Substitutions in an antibody Fv modeled against a Gimesia Nif11 domain-containing protein

The starting design is an antibody Fv that sits across several helices and adjoining loops of its target, a Nif11 domain-containing protein from Gimesia. All structures here are computed models, and the binding outcomes are predicted from them rather than measured.

Target sequence: MTEKSPDDYREPLSSEAIAALSEEVAELVESCRGIFDQDELAGVDHYLNHNEPEMAFEGLLIDLINANRVPDSFDSDQWKRIAQTAGLPAGGVFDEDIWNKFCIWLEEKQ

Starting design: VH: EVQLVESGGGLVQPGGSLRLSCAASGFKFSYAAIHWVRQAPGKGLEWVAGIEIRFGDTYYADSVKGRFTISADTSKNTAYLQMNSLRAEDTAVYYCARTLIFSSAFFFYWGQGTLVTVSS VL: DIQMTQSPSSLSASVGDRVTITCRASQDISERLAWYQQKPGKAPKLLISWASSLQSGVPSRFSGSGSGTDFTLTISSLQPEDFATYYCQQGYGTPLTFGQGTKVEIK

Structure prediction before any mutation:
Amino acid sequence: MTEKSPDDYREPLSSEAIAALSEEVAELVESCRGIFDQDELAGVDHYLNHNEPEMAFEGLLIDLINANRVPDSFDSDQWKRIAQTAGLPAGGVFDEDIWNKFCIWLEEKQ
Amino acid sequence: EVQLVESGGGLVQPGGSLRLSCAASGFKFSYAAIHWVRQAPGKGLEWVAGIEIRFGDTYYADSVKGRFTISADTSKNTAYLQMNSLRAEDTAVYYCARTLIFSSAFFFYWGQGTLVTVSS
Amino acid sequence: DIQMTQSPSSLSASVGDRVTITCRASQDISERLAWYQQKPGKAPKLLISWASSLQSGVPSRFSGSGSGTDFTLTISSLQPEDFATYYCQQGYGTPLTFGQGTKVEIK
Repeated sequence: MTEKSPDDYREPLSSEAIAALSEEVAELVESCRGIFDQDELAGVDHYLNHNEPEMAFEGLLIDLINANRVPDSFDSDQWKRIAQTAGLPAGGVFDEDIWNKFCIWLEEKQ
Repeated sequence: EVQLVESGGGLVQPGGSLRLSCAASGFKFSYAAIHWVRQAPGKGLEWVAGIEIRFGDTYYADSVKGRFTISADTSKNTAYLQMNSLRAEDTAVYYCARTLIFSSAFFFYWGQGTLVTVSS
Repeated sequence: DIQMTQSPSSLSASVGDRVTITCRASQDISERLAWYQQKPGKAPKLLISWASSLQSGVPSRFSGSGSGTDFTLTISSLQPEDFATYYCQQGYGTPLTFGQGTKVEIK
């Protein structure tokens, strides 16, 4: 009889946890409207409006890194936690290397 | 590793047709935006056409509207440029280039280019 | 259409020189401006996006500035590998347009 370690797998997110991620990502998008105009955020808003917060978050992160901008009151621990919840350490949909780029970019902000 | 590989260039008579291919790998093709940018010998860069694959939107420079068609086949991870009614001024190296989906239209990745020569 | 005008068309410089290239847009494009480097027989390489954001792996001697209509690429201390042609490009709207290029040559 083998006992699985708590670290061997993650439980799937509940529908309510997915909804919570969408609300968190929506707040982050709002904090970036001073950086990006409506056309630049249209793709991010599209994914949020279609209940795909992981792709919305990845897109927002790609745009921030490329612009080399952060919103006012940027909380790097919050953004890193949300990135992990969105599954970016395993590779993004738009950019397989996004997690590494993000970690390097955060180190540059210190 | 992102790769874009162009093919299909060659010598063609004025009024002829060619189809260029851009074979893509190292990213989720169906979520990409792919563009063609050309460079006439000894000249600068000229944007030709673009496609936002997920949404199906296409864009063309005025110099090629009605003659060129950009398309994508997600089952083959390949974008295409169908070039009809070719003219001498279409002679160029044609590059396939990729934006990131959410960035402004900046070209982060480029292929090596394929030469199209339109000459009698 | 948004016209992009680069200046100068070419320049000669020595290793170690500070090099400045300008790009002017025919209308306000905010910060939606990229700079590319191209060496003979090679595809262009993105150096700077968003007018001033240096791409990963690009040496820190490269910098960009500007907003609106007037933009500048600066190489603070020219190196042998920097002899190339440089292009600006607006990403504000279609048709996407490039400057005509600036060739940087060894003196």

Residues are numbered sequentially along each chain, not by an antibody scheme. In CDR-H3, heavy-chain F102 lies against target G43, V44, Y47, G59 and F94, called here the central patch, while heavy-chain L100 and I101 meet target I62 and F94, respectively. Heavy-chain Y31 covers target Y47, M55, V93 and F94, and light-chain W50 rests on target F36, E40, N66 and A67. Salt bridges join heavy-chain R54 to target E52, light-chain E31 to target R69, and light-chain R32 to target D37 and E40. This design serves as the current lead until a variant surpasses it.

Trial 1 combines heavy-chain Y31F and R54L with light-chain R32W, and predicted binding is reduced. The variant cannot be placed reliably on the target, so its contacts are unknown. Removing two arginines that paired with acidic target residues is a plausible cause.

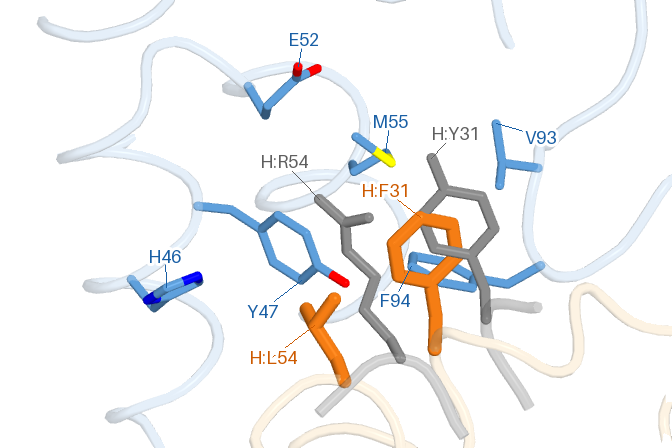
Heavy-chain Y31F and R54L near target Y47, E52, M55 and F94, with old side chains in gray, new ones in orange and target residues in blue. Throughout, dashed lines are the polar contacts of just the one model drawn; the discussion ignores those that don't recur across predictions.

In trial 2, heavy-chain F108W with light-chain S52D and S53T is predicted to be deleterious. In the lead, heavy-chain F108 touches target N66, light-chain S53 hydrogen-bonds to the backbone of target N66 and A67, and light-chain S52 has no stable partner. The new complex is uncertain, so crowding there is only a possibility.

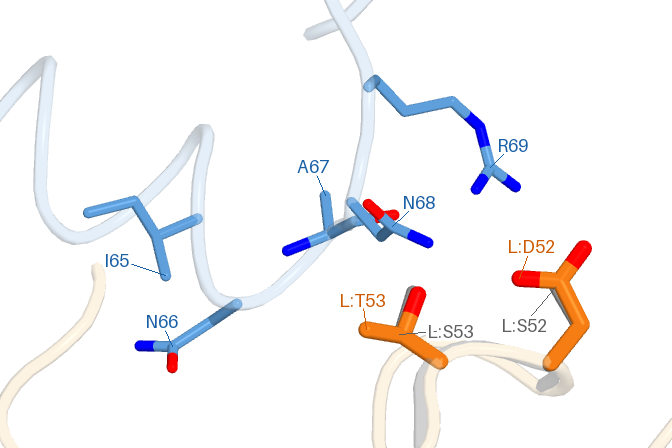
Light-chain S52D and S53T, overlaid on the earlier design's pose, near target N66, A67 and N68.

Trial 3 introduces heavy-chain Y31F, F55L and Y109A, which together are expected to reduce affinity. They remove a hydroxyl at position 31, the ring resting on target H46 and the side chain hydrogen-bonded to target K101. No dependable model emerges to show which loss matters.

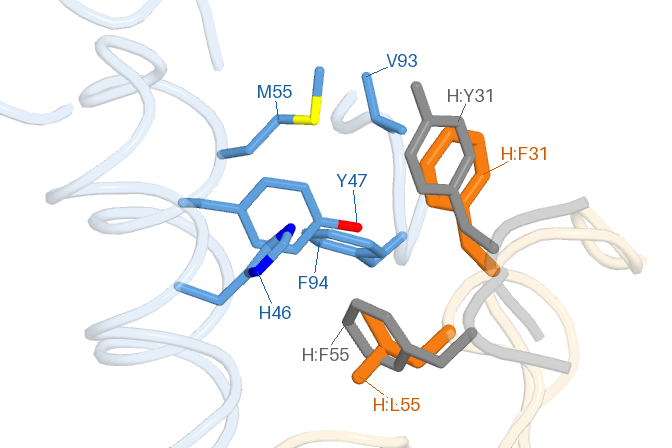
Heavy-chain Y31F and F55L beside target H46, Y47, M55 and V93.

Trial 4 pairs heavy-chain I101W with F102S, and predicted binding is greatly improved. Whereas I101 reached only target F94, W101 takes over the whole central patch, extends to target I62 and D63, and hydrogen-bonds to target D63 and the G59 backbone. Heavy-chain S102 only grazes target G43. The broad indole probably suits a surface left open by glycines, with serine making room, although neither substitution is tested alone. Heavy-chain R98 also gains a salt bridge to target E96. Both substitutions are carried forward.

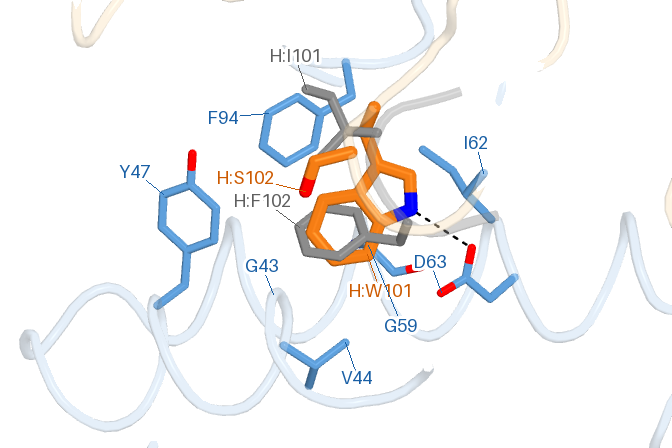
Heavy-chain I101W and F102S among target G43, V44, Y47, G59, D63 and F94.

With heavy-chain Y31I and F108V and light-chain R32I, the trial 5 variant is expected to be a much weaker binder. The original residues lie against target M55 and V93, N66, and E40, respectively. Shorter, branched side chains may not reach these partners, but the variant's placement is too uncertain to tell.

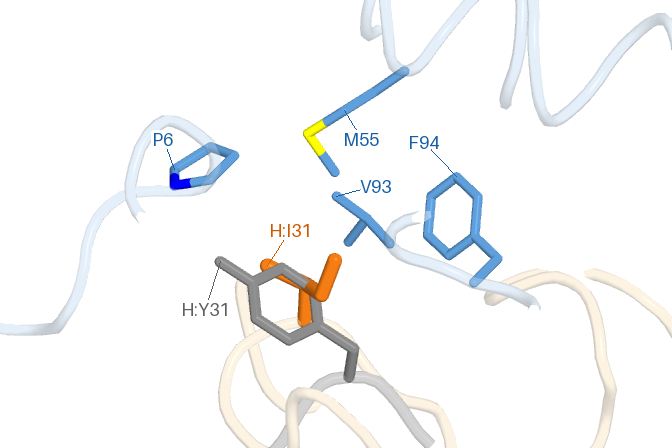
Heavy-chain Y31I near target M55, V93 and F94.

Trial 6 makes heavy-chain W101F and F108S and light-chain E31Q, leaving predicted binding essentially unchanged. Phenylalanine covers the same target residues as tryptophan without its hydrogen bonds, which suggests that aromatic packing matters more than those bonds. Heavy-chain S108 loses contact with target N66, and light-chain Q31 holds target R69 by a hydrogen bond in place of a salt bridge. New contacts from heavy-chain Y31 and R54 to target Y47 may offset these losses. The current lead is kept.

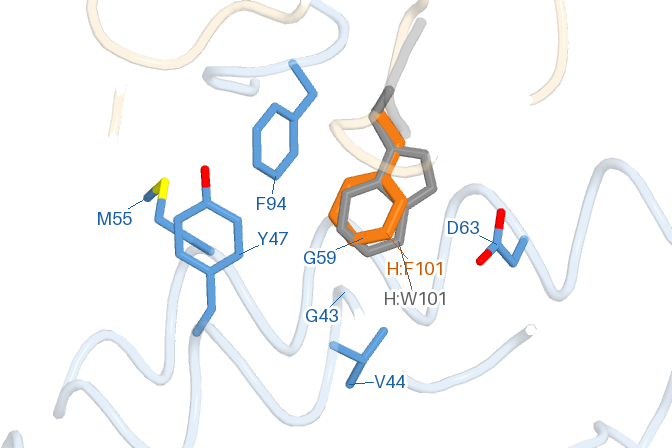
Heavy-chain W101F among target V44, Y47, G59, D63 and F94.

In trial 7, heavy-chain Y31K, S103T and Y109I are predicted to be strongly deleterious. No reliable complex is obtained. Heavy-chain Y109 only skims target K101 in the lead, so likelier causes are losing the ring on target M55 and V93 or disturbing the serine's hydrogen bond to target D63.

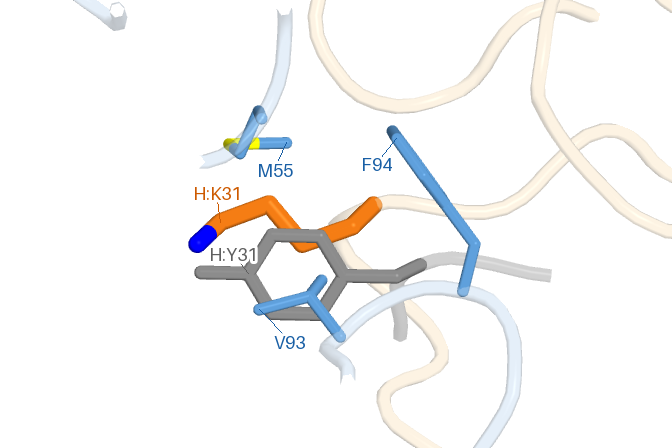
Heavy-chain Y31K beside target M55, V93 and F94.

Light-chain W50R and S53F, in trial 8, are expected to reduce affinity sharply. Arginine forms a salt bridge with target E40 but gives up the tryptophan's packing on target F36 and R69. Phenylalanine loses the serine's hydrogen bond to the target N66 backbone and makes only glancing contacts. The light-chain E31 salt bridge also disappears. One new charge pair apparently cannot repay these losses.

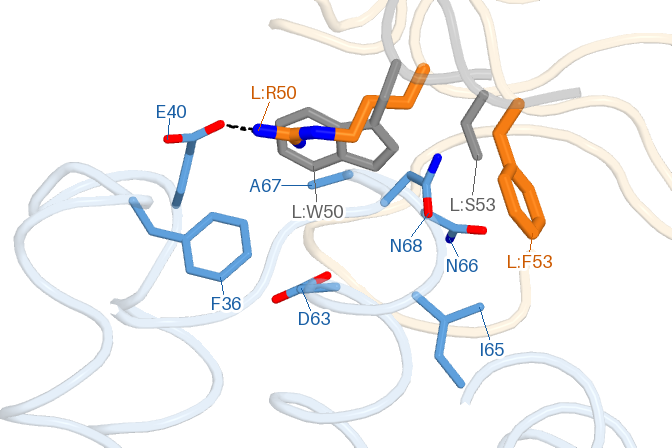
Light-chain W50R and S53F near target F36, E40, N66 and A67.

Trial 9 combines heavy-chain Y31N and Y109H with light-chain S53T, and predicted binding is greatly reduced. Heavy-chain N31 touches target V93 and F94 but no longer M55, and heavy-chain H109 has no lasting contact. Light-chain T53 preserves the bond to the target N66 backbone. The cost may therefore lie in the heavy chain, where R98 also loses its salt bridge and W101 its bond to target G59.

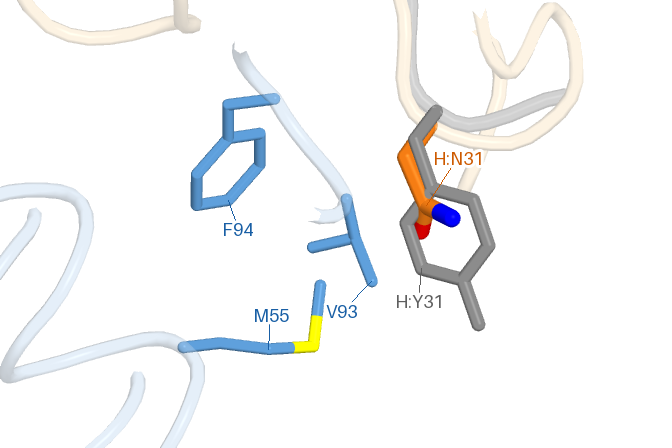
Heavy-chain Y31N with target M55, V93 and F94.

The trial 10 variant, carrying heavy-chain G26H and K28N and light-chain E31Y, is expected to be a weaker binder. Heavy-chain position 26 remains marginal to the interface, while N28 keeps little of the lysine's packing on target V93. Light-chain Y31 trades the salt bridge with target R69 for packing and a hydrogen bond. Looser contact with the target V93 loop may contribute.

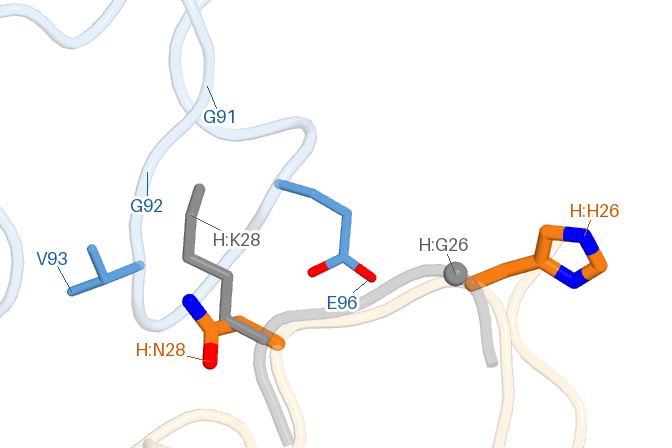
Heavy-chain G26H and K28N near target G92, V93 and E96.

Trial 11 tests heavy-chain L100T and S103T, a pair predicted to be highly deleterious. Leucine's packing on target I62 and D95 shrinks to a faint contact with target F94. Heavy-chain T103 loses the hydrogen bond to target D63 and merely brushes target D39, E40 and G43. The loop around heavy-chain W101 thus appears sensitive to modest changes in shape.

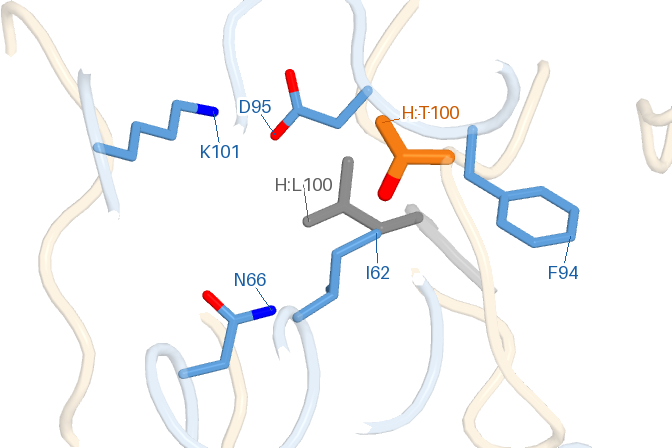
Heavy-chain L100T beside target I62, F94 and D95.

In trial 12, heavy-chain L100F, F108Y and Y109D reduce predicted binding. F100 keeps contact with target D95 but not I62, Y108 hydrogen-bonds to target N66 instead of packing against it, and D109 finds no partner. The heavy-chain R98 salt bridge is also lost. As in trial 11, leucine may simply fit target I62 better than its replacement.

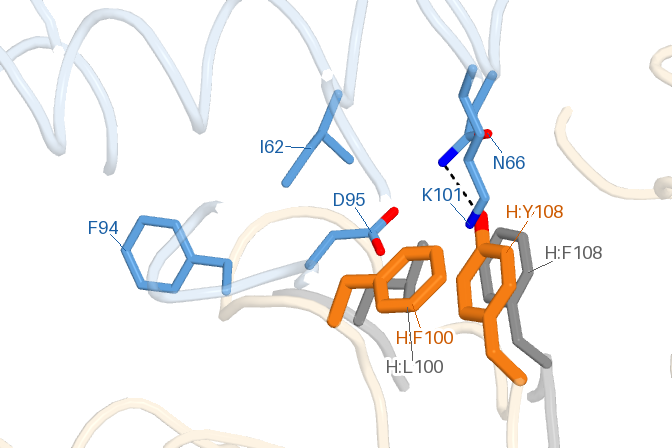
Heavy-chain L100F and F108Y near target I62, N66 and D95.

Heavy-chain R54L, T99R and W101S make up trial 13 and are expected to reduce affinity greatly. The variant has no well-defined position on the target. Serine is probably too small to cover the central patch, though the lost salt bridge to target E52, or an arginine at a previously noncontacting site, could add to the effect.

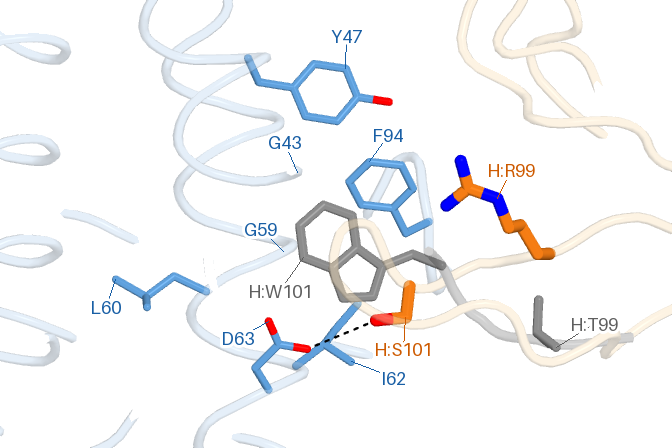
Heavy-chain T99R and W101S with target Y47, G59, I62, D63 and F94.

Trial 14 introduces heavy-chain Y31L, W101I and F108L, giving what is expected to be a much weaker binder. Aliphatic side chains replace the rings on target M55, the central patch and target N66, and no trustworthy arrangement results. The starting design also had heavy-chain I101, but with F102 beside it. With neither position aromatic, the patch is probably left uncovered.

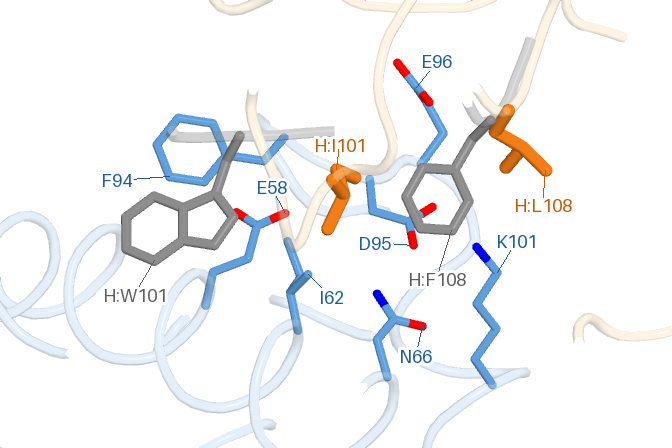
Heavy-chain W101I and F108L, overlaid on the earlier design's pose, near target I62, N66 and F94.

Trial 15 combines heavy-chain R54Y with light-chain E31S and T94S, and is expected to enhance affinity. Tyrosine replaces the salt bridge to target E52 with a hydrogen bond and lies against target Y47, E52 and M55, while neighboring heavy-chain F55 gains target H46 and H50. Light-chain S31 likewise trades a salt bridge for a hydrogen bond to target R69, and light-chain position 94 stays off the interface. Broader CDR-H2 packing may outweigh the contacts lost from CDR-H3 to target G59, D95 and E96. All three substitutions enter the current lead.

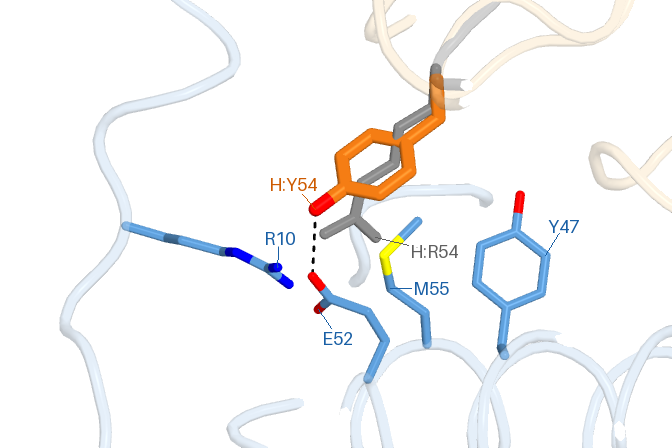
Heavy-chain R54Y, with the old binder overlaid on the new pose, near target Y47, E52 and M55.

In trial 16, heavy-chain F55D and W101S with light-chain S53R are predicted to be strongly deleterious. They remove the rings on target H46, Y47 and H50 and on the central patch, along with the serine bonded to the target N66 and A67 backbone. The new contacts cannot be assigned, but lost aromatic packing is again a likely factor.

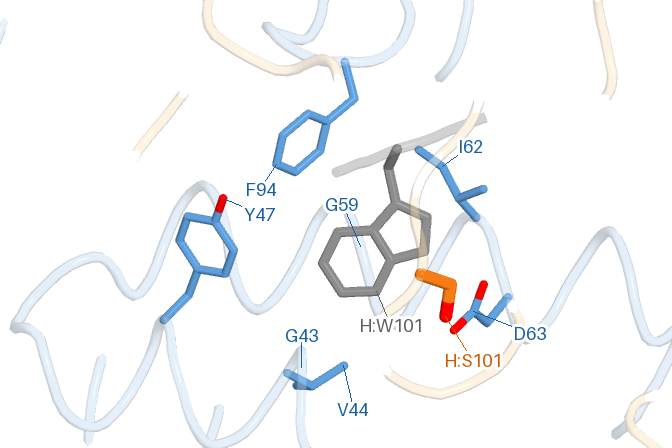
Heavy-chain W101S, overlaid on the earlier design's pose, among target V44, Y47, G59 and F94.

Trial 17 makes heavy-chain E52Y, T99E and A105Y, and predicted binding is improved. None of the new side chains contacts the target consistently, and the hydrogen bond from heavy-chain E52 to target Y47 is lost, so direct contacts do not explain the result. Light-chain S30 gains contacts with target D37 and E40, and the light-chain S31 backbone bonds to target E40, while some CDR-H3 contacts lapse. This may reflect a small shift in how the Fv sits. The substitutions are retained.

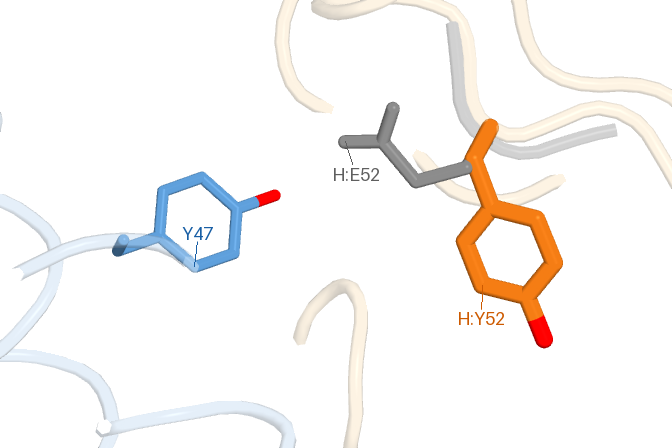
Heavy-chain E52Y beside target Y47.

The trial 17 variant is the best design overall and is expected to be a much stronger binder than the start. It carries heavy-chain E52Y, R54Y, T99E, I101W, F102S and A105Y, and light-chain E31S and T94S.

Final design: VH: EVQLVESGGGLVQPGGSLRLSCAASGFKFSYAAIHWVRQAPGKGLEWVAGIYIYFGDTYYADSVKGRFTISADTSKNTAYLQMNSLRAEDTAVYYCARELWSSSYFFFYWGQGTLVTVSS VL: DIQMTQSPSSLSASVGDRVTITCRASQDISSRLAWYQQKPGKAPKLLISWASSLQSGVPSRFSGSGSGTDFTLTISSLQPEDFATYYCQQGYGSPLTFGQGTKVEIK

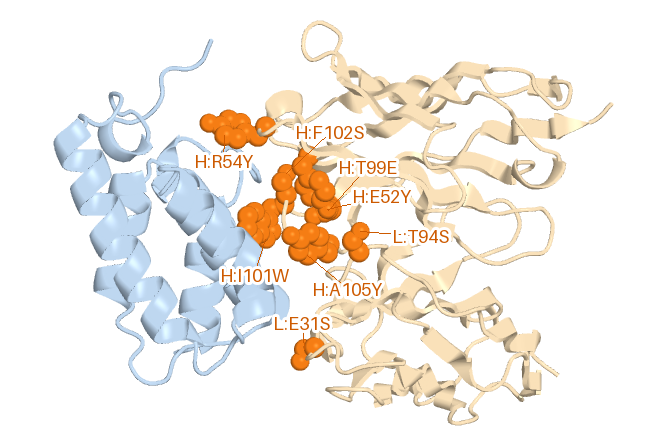
The final complex, with the target in pale blue, the binder in pale orange and side chains that differ from the start as orange spheres.

Because substitutions were always made in groups, preferences at single positions are inferences. Above all, the predictions favor an aromatic ring on the target patch around V44, Y47, G59 and F94, supplied by tryptophan, or comparably phenylalanine, at heavy-chain 101 with serine at 102. Around it they favor heavy-chain L100 on target I62, a small serine at heavy-chain 103, and aromatic heavy-chain Y31, Y54 and F55 across target V93, M55, E52 and H46. On the light chain, they favor W50 against target F36 and E40, with serines at 31 and 53 hydrogen-bonding to target R69 and the N66 and A67 backbone. Although the site is acidic, individual salt bridges appear replaceable where a hydrogen bond remains. The predictions disfavor leaving the central patch without a ring, replacing heavy-chain Y31 or L100, and trading aromatic packing for charge.